# Reading a nanobody interface with a Zymobacter transcription termination factor

## The starting design and its pose

The starting design is a 117-residue nanobody modelled against a Zymobacter transcription termination factor, possibly just one domain of that protein. Every structure and ranking here comes from computation, with no experiment behind it.

Target sequence: MKIKMMLGSIVLATTSLMTISAQAAVATTPEQAVQGYFSTLERGDENGFFELMKMPEAMNKLPAQQQTEAKHQVFAGMQGAVKQEGGLKSLEVSKAQAGQDSAHMIVHYKAVTNSGQTHEEDVPVVKVGTYWKVGQ

Starting nanobody: EVQLVESGGGLVQTGGSLRLSCTASGSLFDLFYMGWYRQVPGTQYELVAGIFSGGITVYEDSVKGRFTISRDNAKNTLYLQMNSLKPEDTGMYYCAGEDPRSLRESWGQGTQVTVSS

Predicted complex (target, then binder):
Amino acid sequence: MKIKMMLGSIVLATTSLMTISAQAAVATTPEQAVQGYFSTLERGDENGFFELMKMPEAMNKLPAQQQTEAKHQVFAGMQGAVKQEGGLKSLEVSKAQAGQDSAHMIVHYKAVTNSGQTHEEDVPVVKVGTYWKVGQ
Amino acid sequence: EVQLVESGGGLVQTGGSLRLSCTASGSLFDLFYMGWYRQVPGTQYELVAGIFSGGITVYEDSVKGRFTISRDNAKNTLYLQMNSLKPEDTGMYYCAGEDPRSLRESWGQGTQVTVSS
């Protein structure tokens, strides 16, 4: 009984460390940034969504608590817009093409929603440090 | 494609008021960020005021308390109410917005604001 309880505690602690280490994914390629932008939105991962996005400079002028509020409201609105079309049915992300320089790329996507609407865009993707973010 | 059209600029005396309008046309008005920018010749564009889709606003310090940004989603229109205008508010005012699908900024052609002494 006592040994089983200690082994169970060790396993539980290991499981907790594994779940803590599951941080929001970052994008190491331009295509992953676009794929992650949609997948984080679909699964409700607000933090991951904004980690994959280059925010407008105006966001940086807000106090930290207002930045959190603005991000939350933007994310909720975007989830609502996708839900209004029944959610995402499929997403096709093309190989990135060169933009202005090696840190600025263009990625084409085609998204189909369950309402049958099709959305196609060429989106800018920018390298920030070693990772890629959607935006300019 | 989102197209932005500004109106409401003009010539006004110091202490006067103007209201700028920016109407989005031809698309779903679901931009997650919109803002007013101004440029004085020989300078970079500067943010005057911005609004996020949830209603959180941001202002440049020199206009805080004098200018008010607002948005009417039913009319696809962004407003800038400018009160207590000063000569240093003179410039070309642009409406800009970011479409979450294209992740590109769209800009209007601008409207001139001139504040005389």

Residues are numbered sequentially along each chain, without an antibody numbering scheme.

The binder's CDR2 residues F52, I56 and V58 and framework residue L47 cover a mostly helical patch that includes target A58, M59, K61, L62 and A70. In CDR1, F32 meets target M53, V74 and M78, while Y33 rests on target P56 and A58. CDR3 reaches target Y37 and the neighbouring strands, where binder R101 hydrogen-bonds to Y109 and H119.

Mutations always refer to the binder. Each design is built from, and compared with, the baseline: the best design so far.

## The CDR3 loop

What does P100K+L103P+E105L do to the starting design?

Result: It ranks far worse, and no reliable pose is predicted. In the baseline, binder P100 hydrogen-bonds through its backbone to target Y37 and touches M78. Binder L103 lies against target Y37, V123 and V134, and E105 only grazes target Q136. Moving a proline could reshape the loop, but the three mutations cannot be judged separately.

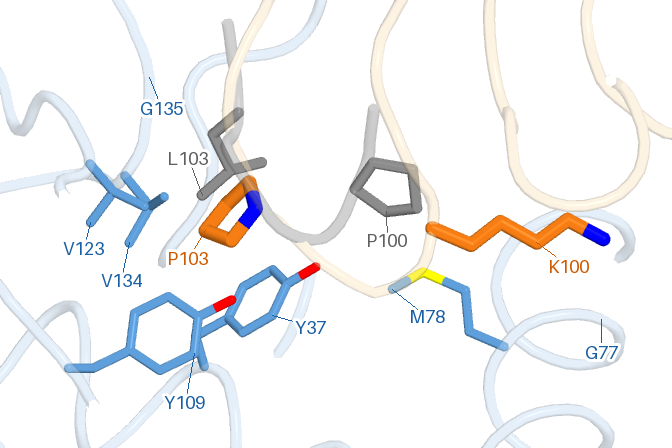
L103P and P100K near target Y37, M78, V123 and V134, with old side chains in gray, new ones in orange and target residues in blue. Here and below, any dashes link polar atoms that lie close in one sampled model; the discussion ignores those that don't recur across predictions.

## The helical patch and nearby loops

How does V58A, a smaller side chain in CDR2, compare?

Result: The design ranks better and becomes the baseline. Valine touched target K61 and L62, whereas alanine touches L62 and the target's own A58. Binder F32 and F52 gain target P56, and L47 gains E57, although F32 loses M78 and L103 loses V123. The smaller residue may let this face settle more comfortably against the helix.

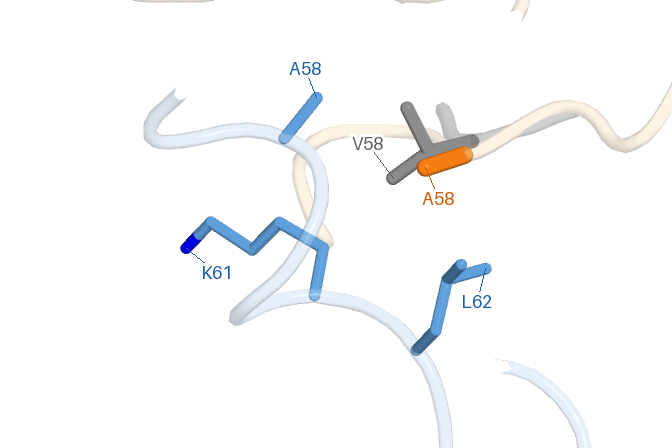
V58A beside target A58, K61 and L62.

What happens when three aromatic positions change in F32L+Y33N+F52Y?

Result: The ranking falls sharply, with no dependable pose. All three original rings touch target P56, and binder F52 also covers target A58, M59, L62 and A70. The mutations remove two rings and add a hydroxyl to the third, plausibly spoiling a largely nonpolar fit.

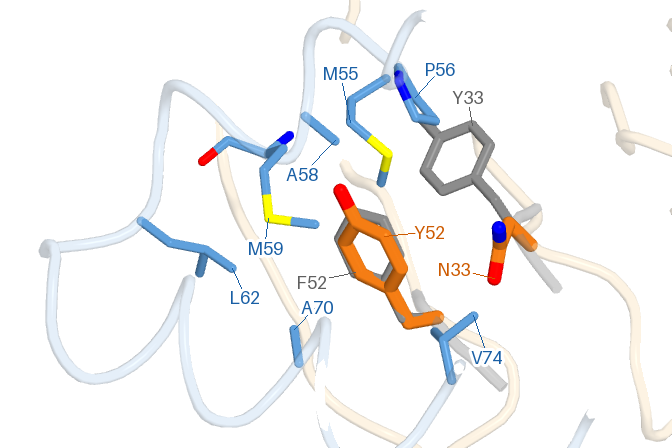
F52Y and Y33N, laid onto the earlier pose, near target P56, A58, M59 and L62.

How does F32P+D99H+L103F fare across CDR1 and CDR3?

Result: This design ranks better, and all three mutations carry forward. Binder position 32 gives up target M53 and P56 and now only brushes V74. Binder F103 keeps leucine's contacts with target Y37 and V134, drops P124 and reaches M53 and M78. One ring may therefore be taking over the methionine-rich surface that another vacates.

Binder H99 lightly touches target E121, where aspartate had no steady contact. Binder R101 gains a salt bridge to E121, while P100 loses its packing on M78. The credit belongs to the combination.

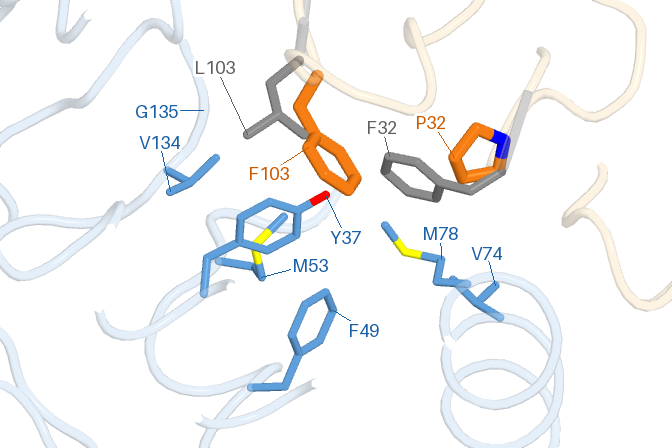
L103F and F32P near target Y37, M53, V74, M78 and V134.

Where does F52V+I56H+A58I, entirely within CDR2, place the design?

Result: It ranks far below the baseline and has no trustworthy pose. Binder F52 spanned target P56, A58, M59, A70 and V74, a reach valine lacks. Histidine brings polarity to where I56 met target L62, E69 and A70, and isoleucine adds bulk where shrinking had helped. Any of these could contribute.

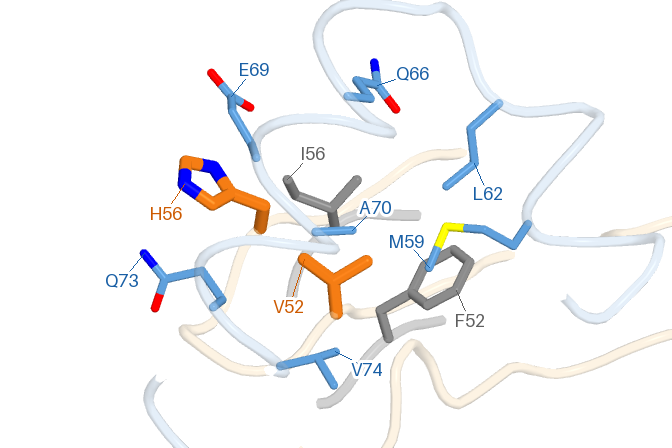
F52V and I56H near target M59, L62, E69, A70 and V74.

## CDR3 at the strands and methionines

What follows from S102H, next to target E121?

Result: The design ranks far worse. Histidine keeps serine's contact with E121 and adds a hydrogen bond, but the pose shifts. Binder R101 loses its salt bridge to E121, F103 leaves target M78, and R104 loses its hydrogen bond to the backbone of target D122. The new bond seems to come at the expense of the surrounding network.

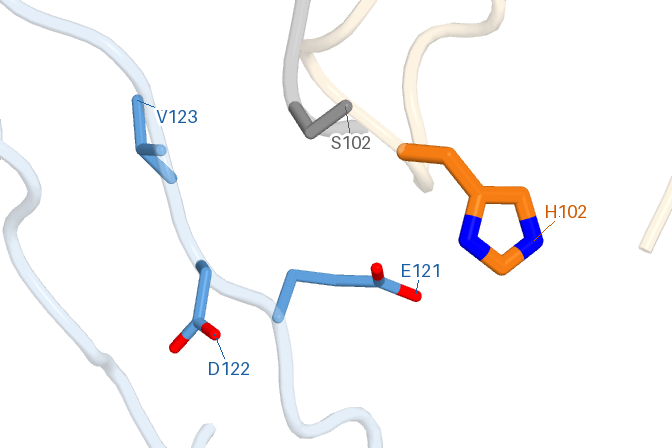
S102H beside target E121, D122 and V123.

What is the effect of F103P alone?

Result: A much worse ranking follows. Phenylalanine lay against target Y37, M53, M78 and V134, while proline makes no lasting contact. The binder shifts, with R101 losing target Y109 and H119, and F52 losing V74. New contacts from binder F29, P32 and H99 to target A81, V74 and M55, respectively, do not compensate. Both the missing ring and proline's backbone constraint may matter.

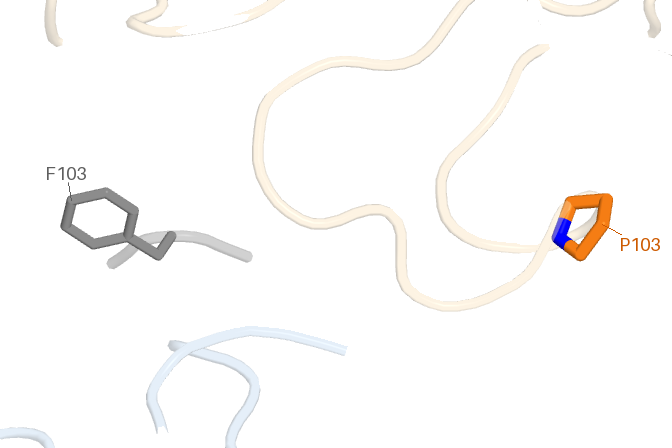
F103P, with the old binder laid onto the new pose and no target residue near enough to be drawn.

## Contacts across the three loops

How does Y33I+Y59D+R101E compare with the baseline?

Result: It ranks far worse, and its placement is uncertain. Binder R101 made a backbone hydrogen bond to target Y109, lay against H119 and formed a salt bridge with E121. Glutamate would put like charges together there. However, the design also removes the Y33 ring from target P56 and A58 and alters Y59 at the edge of target K61, so charge reversal is only one candidate cause.

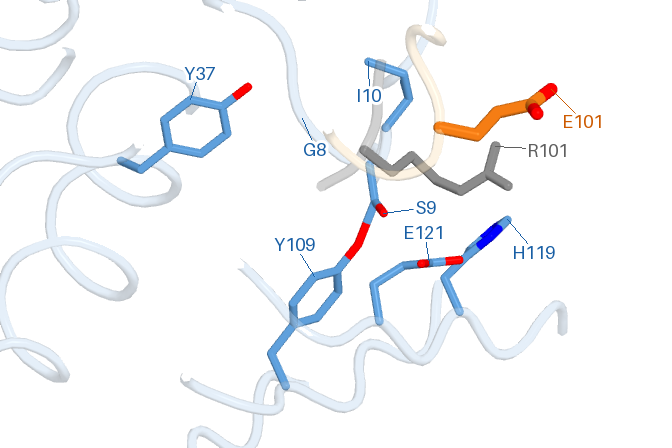
R101E near target Y37, Y109, H119 and E121.

What comes of F52R+T57I+Y59H?

Result: The design drops far down the ranking, without a credible pose. Binder T57 and Y59 only skimmed target L62 and K61, respectively. F52 was central to the nonpolar patch, so a charged arginine there is the likeliest problem, though it is not tested alone.

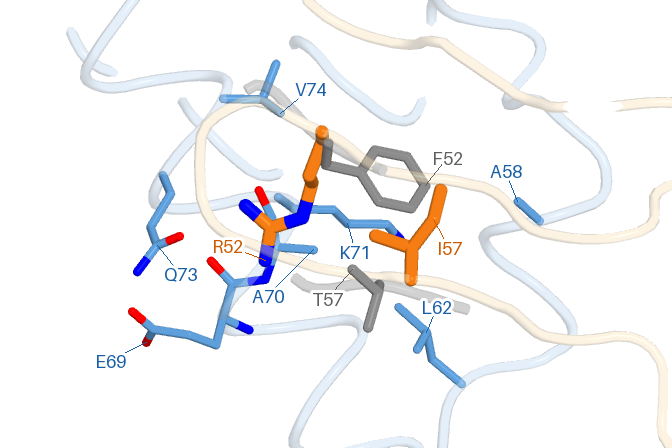
F52R and T57I, laid onto the earlier pose, near target A58, L62, A70 and V74.

What does E105P do at the end of CDR3?

Result: It ranks far worse, even though proline rests against target Q136, which glutamate hardly reached. The contacts do not explain this. A constraint on the loop's backbone is one possibility.

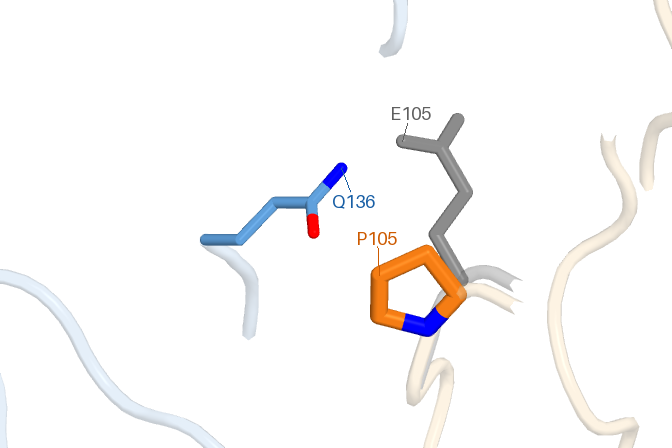
E105P beside target Q136.

How does Y33E+G54S+F103L, with one mutation per loop, turn out?

Result: This design also ranks much worse, and no pose is convincing. Glutamate replaces the ring on target P56 and A58, serine replaces a glycine just touching target Q73, and leucine offers less surface to target M53 and M78. Earlier baselines accommodated L103, though alongside F32, so leucine cannot simply be blamed.

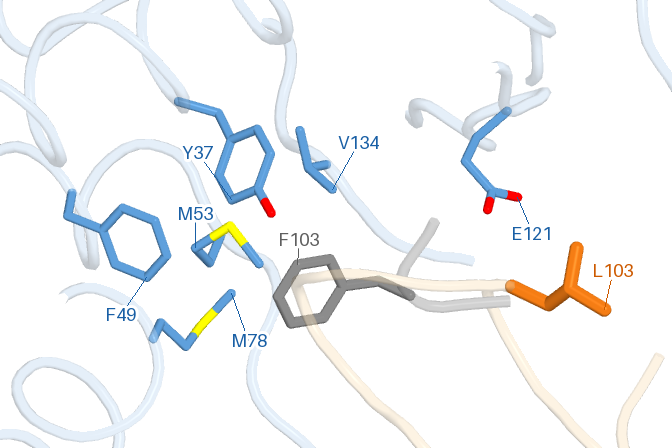
F103L, laid onto the earlier pose, near target Y37, M53, M78 and V134.

What difference does one hydroxyl make in F52Y?

Result: The design ranks far worse and yields no reliable pose. Phenylalanine sat among target P56, A58, M59, A70 and V74, all nonpolar side chains. The hydroxyl may lack room or a hydrogen-bond partner. This mutation could by itself account for the earlier drop with F32L+Y33N+F52Y.

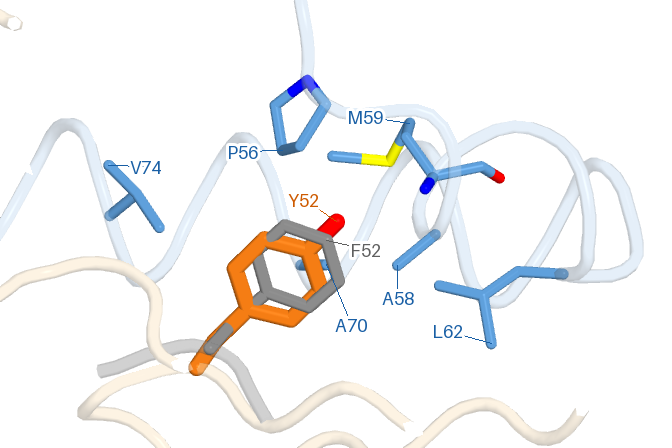
F52Y, laid onto the earlier pose, among target P56, A58, M59, L62, A70 and V74.

## Around target P56, V74 and G77

What is the outcome of L28I+S53R+E98L?

Result: It ranks better, and the baseline adopts all three mutations. Binder position 28 has no steady target contact before or after. R53 reaches target G77, where serine only brushed Q73 and V74. L98 settles on target P56, a nonpolar ring that plausibly suits leucine better than glutamate.

Binder P32, I56 and F103 gain packing on target V74, Q66 and M55, respectively. Meanwhile F52 loses P56 and V74, and F103 loses Y37. No mutation's share of the gain is isolated.

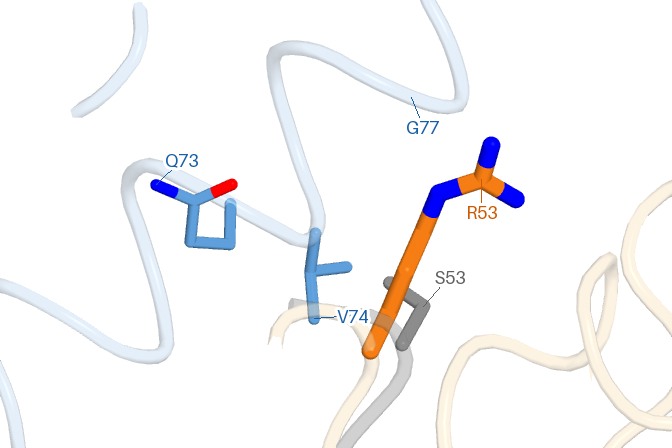
S53R beside target Q73, V74 and G77.

How does P32A+Y33R+P100F rank?

Result: It ranks far worse, with no well-defined pose. Binder P32 sat on target V74, Y33 covered P56 and A58, and P100 lightly met Y37 and M78. Removing two prolines may loosen the loops, while arginine brings charge to a nonpolar spot. These effects cannot be separated.

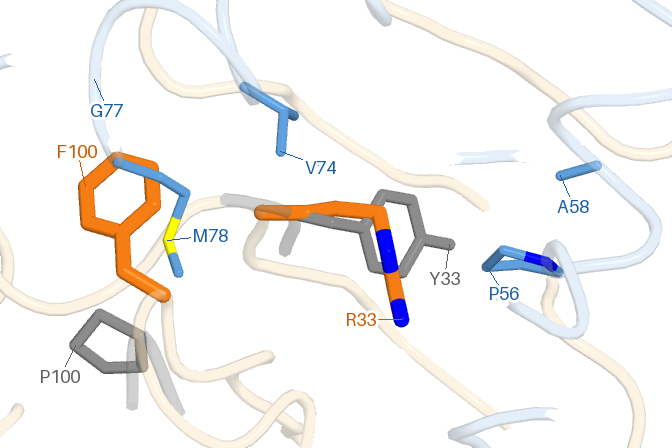
P100F and Y33R near target P56, A58, V74 and M78.

What does exchanging charge for a ring in R53Y do?

Result: The ranking is about the same, so the baseline keeps arginine. Tyrosine retains target G77 and adds V74. Binder F52 regains V74, but P32 loses it and I56 loses Q66. The tie suggests that positive charge is not essential here.

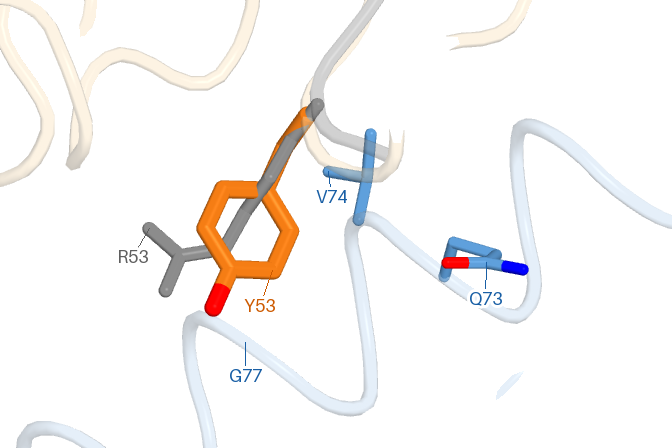
R53Y beside target Q73, V74 and G77.

## The whole interface

The best design carries L28I+F32P+S53R+V58A+E98L+D99H+L103F. It ranks far better than the start, and its interface is predicted with confidence.

Best design: EVQLVESGGGLVQTGGSLRLSCTASGSIFDLPYMGWYRQVPGTQYELVAGIFRGGITAYEDSVKGRFTISRDNAKNTLYLQMNSLKPEDTGMYYCAGLHPRSFRESWGQGTQVTVSS

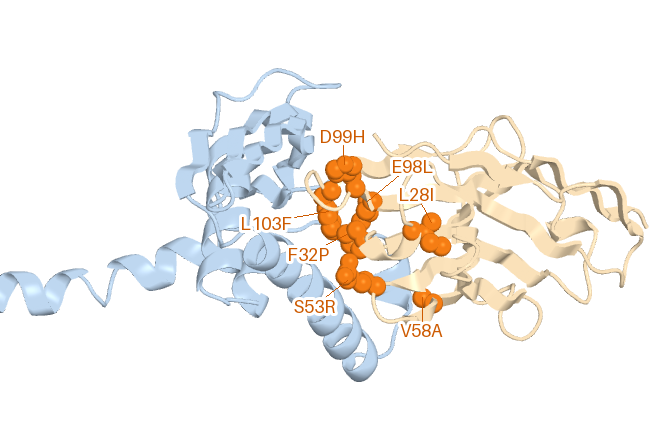
The final complex, with the target in pale blue, the binder in pale orange and side chains that differ from the start as orange spheres.

On the helical patch, the predictions favor phenylalanine at binder position 52, against target A58, M59, L62 and A70, and a small alanine at binder position 58. Binder Y33, L47, I56 and L98 supply the surrounding packing. Every design replacing Y33 ranks far worse, though always with other mutations present. Binder position 53, beside target G77, accepts arginine or tyrosine. Framework E60 forms a salt bridge with target K61 but also lies near the like-charged E57.

In CDR3, the favored arrangement has R101 paired with target E121, a small serine at 102, and a large hydrophobic residue at 103. Phenylalanine there, adopted together with P32 and H99, covers target M53, M55 and V134.

The predictions argue against tyrosine at binder position 52, histidine at 102, and proline at 103 or 105, each of which ranks far worse on its own. They also caution, on less direct evidence, against charge at 33 or 52 and an acidic residue at 101.